# Substitutions in a minibinder against Kurthia nucleoside deaminase

Our target is nucleoside deaminase from Kurthia: MTKEQWMQKTIELAYENTVNGGKPFGAIIVKDDAIVAVGVNEVLETHDPTAHAELLAIRRATEKLQTTDLSDCQLYASGEPCPMCMGAIYWANFRDVYYAYSSEEEEQAGLGTSHVYAQLALPREEREIQLQHVERQAETNDAFALWIEKQQ

We start from this minibinder: DKDRIRVRNAYIFIPDSPIPARVTVKRKGGKIIDYSYKRGGEEITLEEFEELLDEAIEEVKEEGTEDELEMFEEAEELVEETKEEEENQ

A model of the two together, with the target as the first chain:
Amino acid sequence: MTKEQWMQKTIELAYENTVNGGKPFGAIIVKDDAIVAVGVNEVLETHDPTAHAELLAIRRATEKLQTTDLSDCQLYASGEPCPMCMGAIYWANFRDVYYAYSSEEEEQAGLGTSHVYAQLALPREEREIQLQHVERQAETNDAFALWIEKQQ
Amino acid sequence: DKDRIRVRNAYIFIPDSPIPARVTVKRKGGKIIDYSYKRGGEEITLEEFEELLDEAIEEVKEEGTEDELEMFEEAEELVEETKEEEENQ
């Protein structure tokens, strides 16, 4: 099956999801010319702000294949991924990622994530969300120390 | 939580069409409160969805691998759950 044919299926997932009242996003993960997993945006119906098509597809693929490494798969996303989904794509080690609708098309439809990309590009002290450090107390068991010990 | 609605969807593709069919199950407190079958923006019956599912599975058996058949497991599970719910009504 060609990249264009895989993307056609991906866009049709997005279309069907929109007909059903969801946001217009779909994703397909392919391995060896076969579908491993699919996802659609479920944010509105589940009230889960992280229920993006790509993220759900990645979770399903890694569970099915019993691995965190999807480097031998291809990801088709109907829309250009948001920063959260790009993070998941990097964590899954994808080498091949395809999209159809551009970030500009998403913005024009009121679905864009350019604000998040812009915030993450700023120095931390200039961001709207300021991280506040809390000092660890000495008597607290050290989870990182345990992790490091177990790697030896 | 018991008050949260949880939604599961499964999508299938049949041969020679890019248009998926979908089964949806909604739960609250572990109990099914709604389910549906749809394709191309239209509601379809359980029987119609099962025919599409069988067609998709047969195509993979003829030309696919064992791993490809596993993609239908969620759809088959959801269909079975809806059948059990209909029997209890």

Nothing here is measured; every structure and outcome is a computed prediction.

## The second helix and the first strand

We begin with glutamate in place of the binder's Met71, which rests against target Ile35 from the second helix. For this variant, the predicted strength of binding persists. Glu71 only grazes target Ile35 and Lys64, so the methionine seems to contribute little here. The starting design remains our reference, the best design so far and the basis of the next variant.

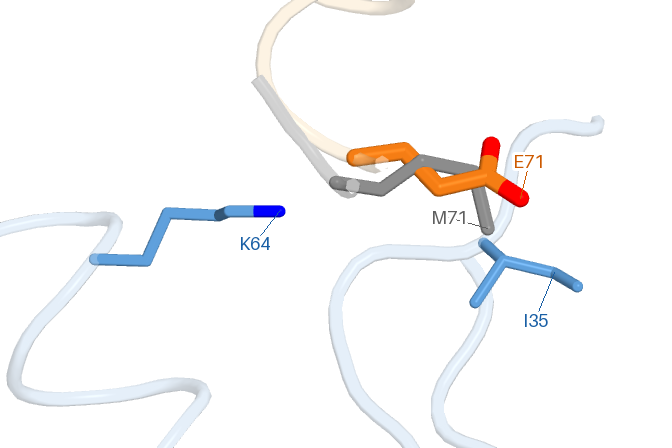
Glutamate (orange) in place of Met71 (gray), with target Ile35 and Lys64 (blue). Throughout, dashed lines are the polar contacts of just the one model drawn; the text counts only contacts that most of the models share.

Next comes phenylalanine in place of Tyr11, a first-strand residue lying on target Leu13, Val38 and Val40. It would seem that this substitution leaves predicted affinity far higher, and it becomes the reference. The ring keeps the same partners, so this greasy patch probably prefers it without a polar hydroxyl. Meanwhile, target Glu16 trades hydrogen bonds to the binder's backbone for contact with binder Pro20 and a salt bridge with Arg22.

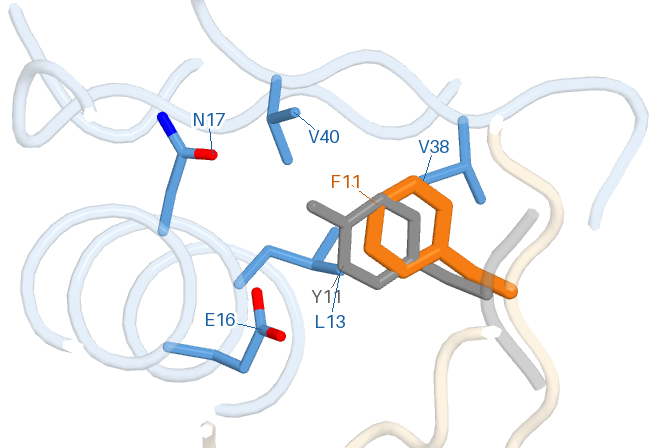
Phenylalanine in place of Tyr11, with target Leu13, Val38 and Val40.

Now take leucine in place of loop residue Ile14, tyrosine in place of Asp67 in the second helix, and glutamate in place of Met71. The old residues respectively brush target Lys9, brush Lys64 and rest on Ile35. Predicted affinity is maintained, and the reference stays. Tyr67 lies against target Lys31, Val36 and Leu65, while Glu71 forms salt bridges with Arg60 and Lys64. Gains and losses may be cancelling.

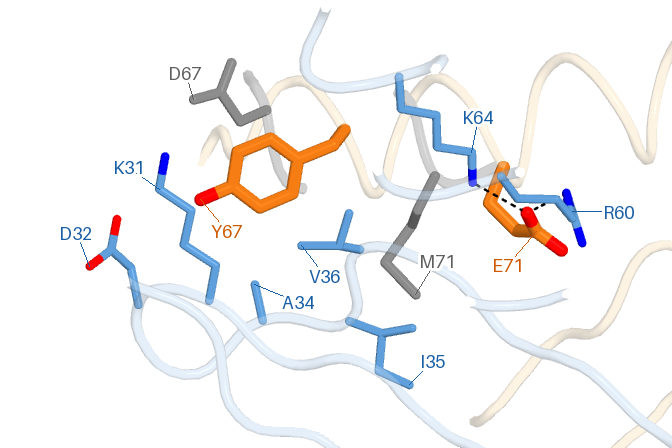
Tyrosine and glutamate in place of Asp67 and Met71, with target Lys31, Val36, Arg60 and Lys64.

We repeat those substitutions at 67 and 71, now with threonine in place of Glu68, which contacts target Ala34. Swap these in and the binder is predicted to bind much like the reference, which we keep. Thr68 retains Ala34, and Tyr67 adds hydrogen bonds to target Asp32 and the Lys31 backbone, without apparent net benefit.

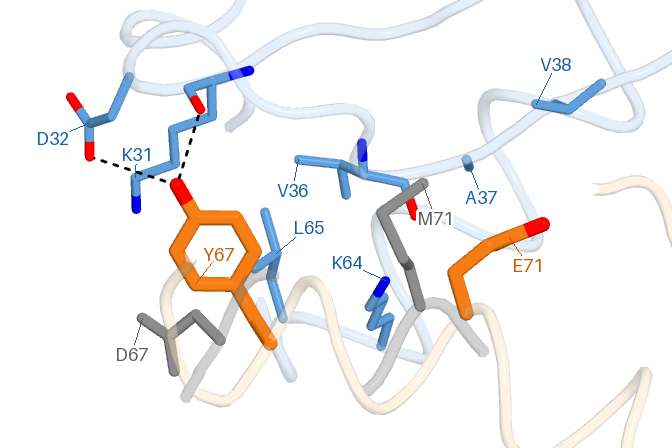
Tyrosine and glutamate in place of Asp67 and Met71, with target Lys31, Asp32, Val36 and Leu65.

On the first strand, we try arginine in place of Asn9, which hydrogen-bonds to target Glu42. Computationally, this variant binds less favorably than the reference. Arg9 forms salt bridges with target Glu42 and Glu45, but binder Arg22 loses its hydrogen bond to target Asn17. The new charge pairs may not repay that disturbance.

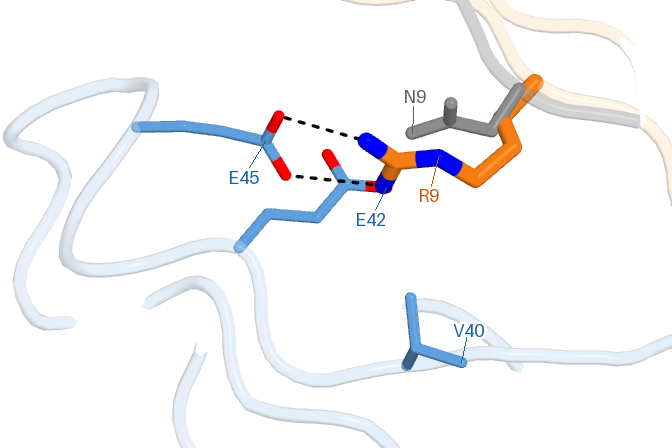
Arginine in place of Asn9, with target Val40, Glu42 and Glu45.

## The second helix around target Ile35 and Lys64

What about lysine in place of Glu70, which scarcely reaches target Lys64? Next to the reference, this variant is predicted to bind about equally well, so we leave it behind. Lys70 is just as peripheral, which may explain why reversing the charge matters little.

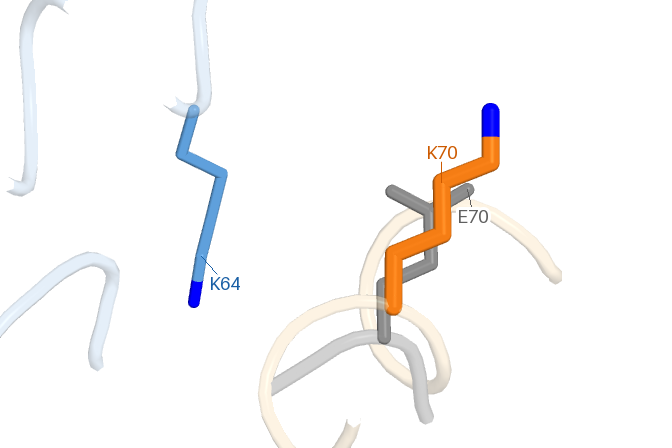
Lysine in place of Glu70, with target Lys64.

Now we pair alanine in place of Val60, a first-helix residue away from the interface, with tyrosine in place of Asp67, which skims target Lys64. The predicted strength of binding grows, and this becomes the reference. Ala60 makes no lasting target contact, while Tyr67 settles against target Lys31, Val36 and Leu65. That nonpolar contact is a plausible cause, though neither substitution is tested alone.

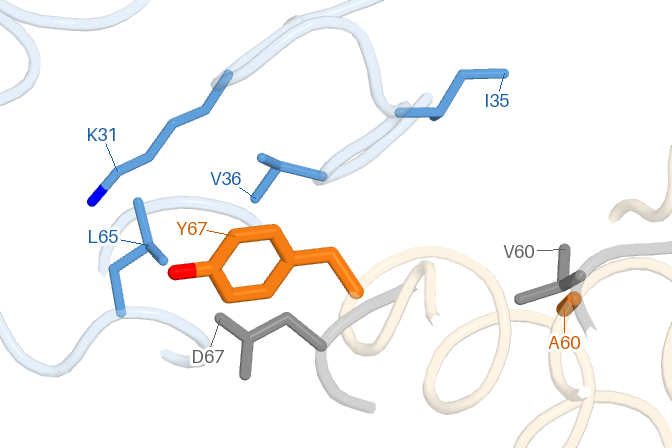
Tyrosine and alanine in place of Asp67 and Val60, with target Lys31, Val36 and Leu65.

We return to glutamate in place of Met71, which now touches target Val38 as well as Ile35. It would seem that this leaves predicted affinity lower, despite salt bridges to target Arg60 and Lys64. With its broader nonpolar contact, the methionine may be harder to replace than it was at the start.

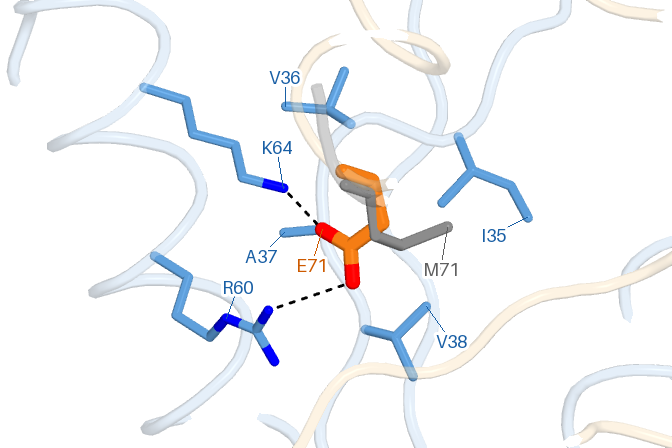
Glutamate in place of Met71, with target Ile35, Val38, Arg60 and Lys64.

Take that substitution again, together with threonine in place of Glu68, which contacts target Ala34 and Ile35 and hydrogen-bonds to the latter's backbone. Predicted affinity worsens, so the reference stands. Thr68 bonds backbone to backbone with Ile35, and Glu71 pairs with target Lys64, but these apparently cannot make up for losing methionine.

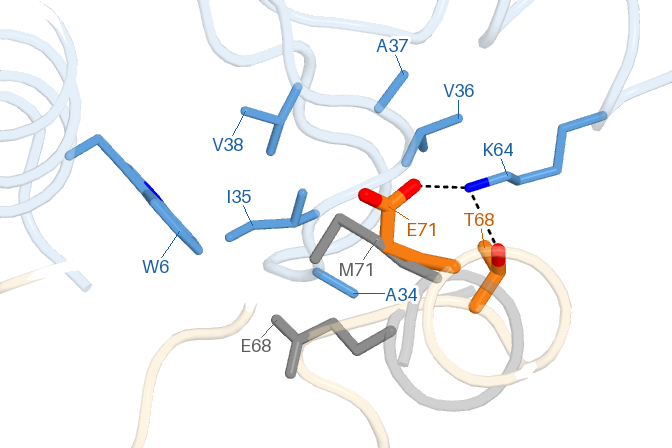
Threonine and glutamate in place of Glu68 and Met71, with target Ala34, Ile35, Val38 and Lys64.

This time, threonine in place of Glu68 comes with two loop substitutions: proline in place of Glu43, which has no stable target contact, and asparagine in place of Thr65, which touches target Ala34. Swap these in and we get a stronger predicted binder, our new reference. Asn65 keeps Ala34, Pro43 stays off the interface, and Thr68 hydrogen-bonds to the Ile35 backbone through both its backbone and its side chain. This may seat the helix better, but we cannot apportion the credit.

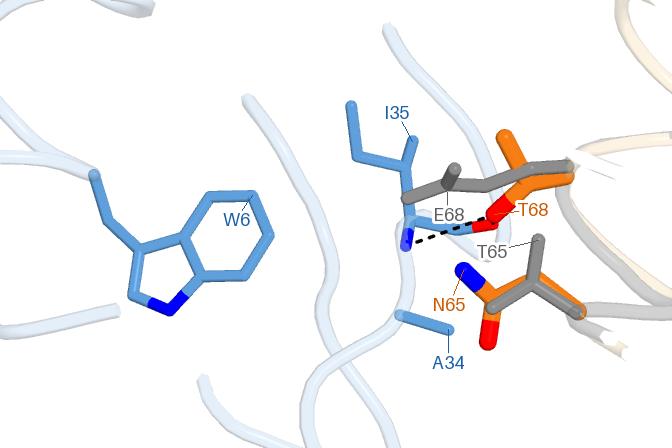
Threonine and asparagine in place of Glu68 and Thr65, with target Trp6, Ala34 and Ile35.

## The loop facing target Lys9 and Glu12

Consider histidine in place of Ile19, a loop residue leaning on target Glu12. Computationally, this variant binds far less favorably than the reference. His19 hardly reaches Glu12, and target Lys9 loses both its contact with binder Phe13 and its hydrogen bond to the Ser17 backbone. Isoleucine may help hold the whole loop in position.

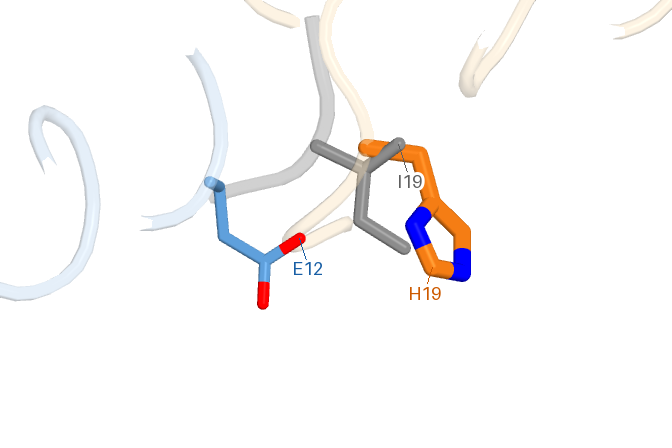
Histidine in place of Ile19, with target Glu12.

Next we combine valine in place of Phe13, which covers target Lys9, Leu13 and Ile35, with arginine in place of Gly41, which grazes target Glu16 and Val19 from another loop. Beside the reference, this variant is predicted to bind far worse. No reliable arrangement of the complex emerges, so we cannot tell whether losing the ring, losing the flexible glycine or both are responsible.

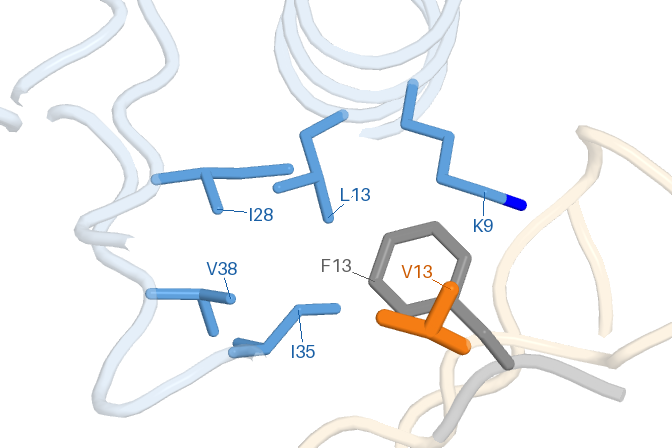
Valine in place of Phe13, with target Lys9, Leu13 and Ile35.

Back beside target Glu12, we try methionine in place of Ile19. The predicted strength of binding shrinks. Met19 moves to target Tyr15 and Glu16, which suggests that a flexible nonpolar chain cannot reproduce the fit of branched isoleucine.

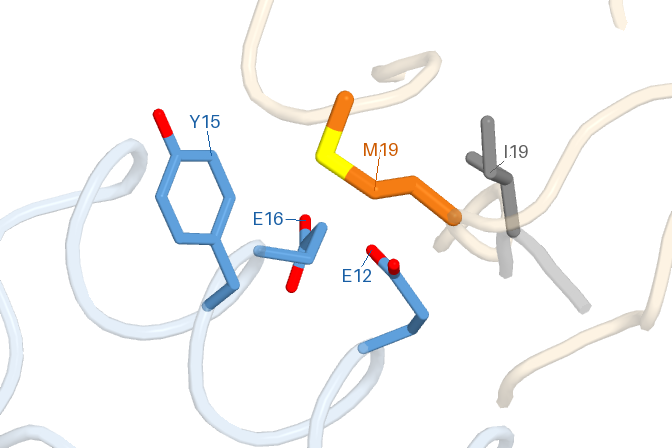
Methionine in place of Ile19, with target Glu12, Tyr15 and Glu16.

Then comes alanine in place of Ile19, with lysine in place of Glu74, a second-helix residue that brushes target Lys64. Predicted affinity worsens sharply. Lys74 finds no steady partner, Ala19 scarcely meets target Glu12, and binder Ser17 and Pro18 let go of target Lys9. The resemblance to the histidine variant points toward position 19, although Lys74 may contribute.

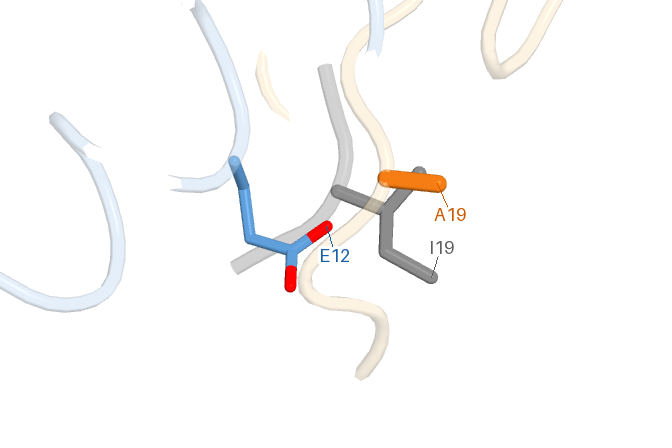
Alanine in place of Ile19, with target Glu12.

## Contacts at target Ile35 and Leu13

Now we put valine in place of Thr68, the hydrogen-bonding partner of target Ile35. Swap it in and the binder ends up far weaker in the prediction. Valine is similar in shape and still touches Ile35, but the hydrogen bonds disappear, and binder Tyr67 and Met71 lose target Lys64 and Ala37, respectively. Threonine's hydroxyl probably anchors this helix.

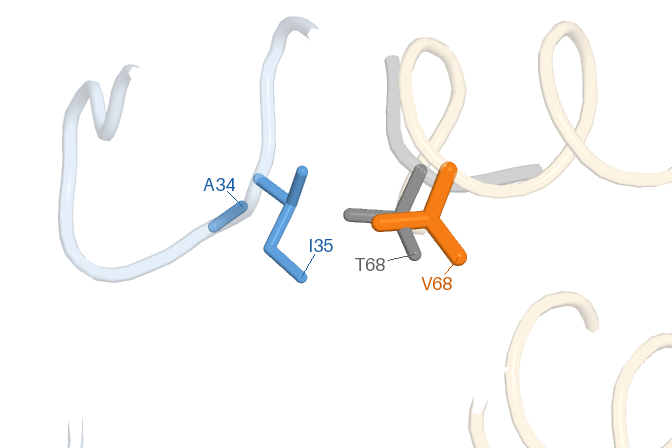
Valine in place of Thr68, with target Ala34 and Ile35.

Take valine in place of both Ala10 and Pro20, with glutamate in place of Lys26. Ala10 and Lys26 sit on strands without lasting target contacts, while the loop's Pro20 nestles against target Glu12, Leu13 and Glu16. Computationally, this variant binds far less favorably than the reference. Val20 loses Glu12, and binder Ser17 and Pro18 release target Lys9. Proline's rigidity may shape the loop, though the strand substitutions could also matter.

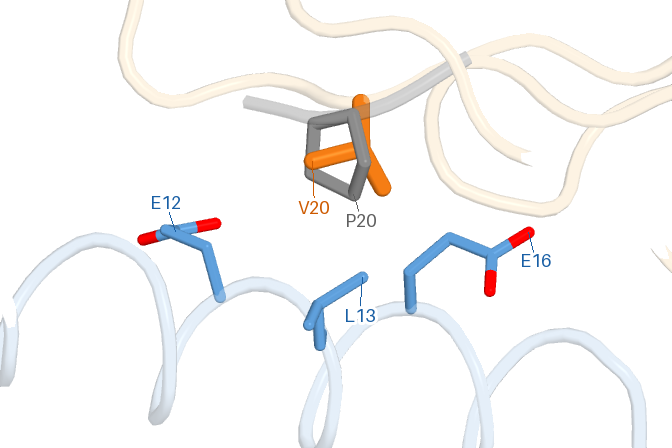
Valine in place of Pro20, with target Glu12, Leu13 and Glu16.

## The interface as a whole

Our best design carries Phe11, Pro43, Ala60, Asn65, Tyr67 and Thr68. Its interface is modelled with confidence, and it is predicted to bind far better than the starting design.

Here is its sequence: DKDRIRVRNAFIFIPDSPIPARVTVKRKGGKIIDYSYKRGGEPITLEEFEELLDEAIEEAKEEGNEYTLEMFEEAEELVEETKEEEENQ

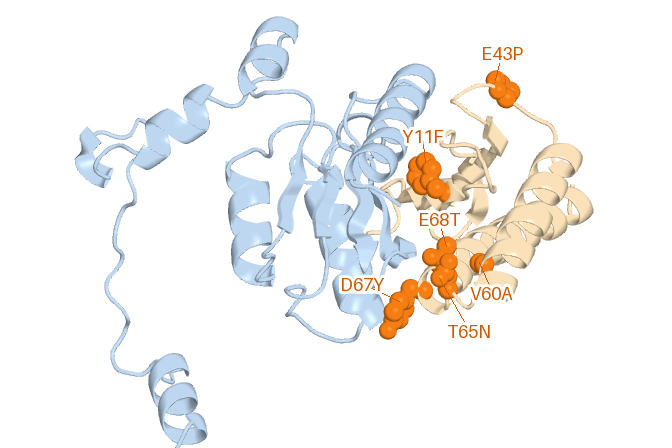
The final complex, with the target pale blue, the binder pale orange and the substituted side chains as orange spheres.

So what does this target want? The predictions favor phenylalanine over tyrosine at binder position 11, against target Leu13, Val38 and Val40. Along the target helix bearing Lys9 and Glu12, they favor branched, nonpolar Ile19 in the binder's loop and, less certainly, aromatic Phe13 and rigid Pro20. In the binder's second helix, they favor Thr68 for hydrogen bonds to the target's Ile35 backbone, nonpolar Met71 over Ile35 and Val38, and probably aromatic Tyr67 against Val36 and Leu65.

The predictions argue against loosening the loop, removing the hydroxyl at 68, or trading Asn9 and Met71 for charged residues merely to gain salt bridges.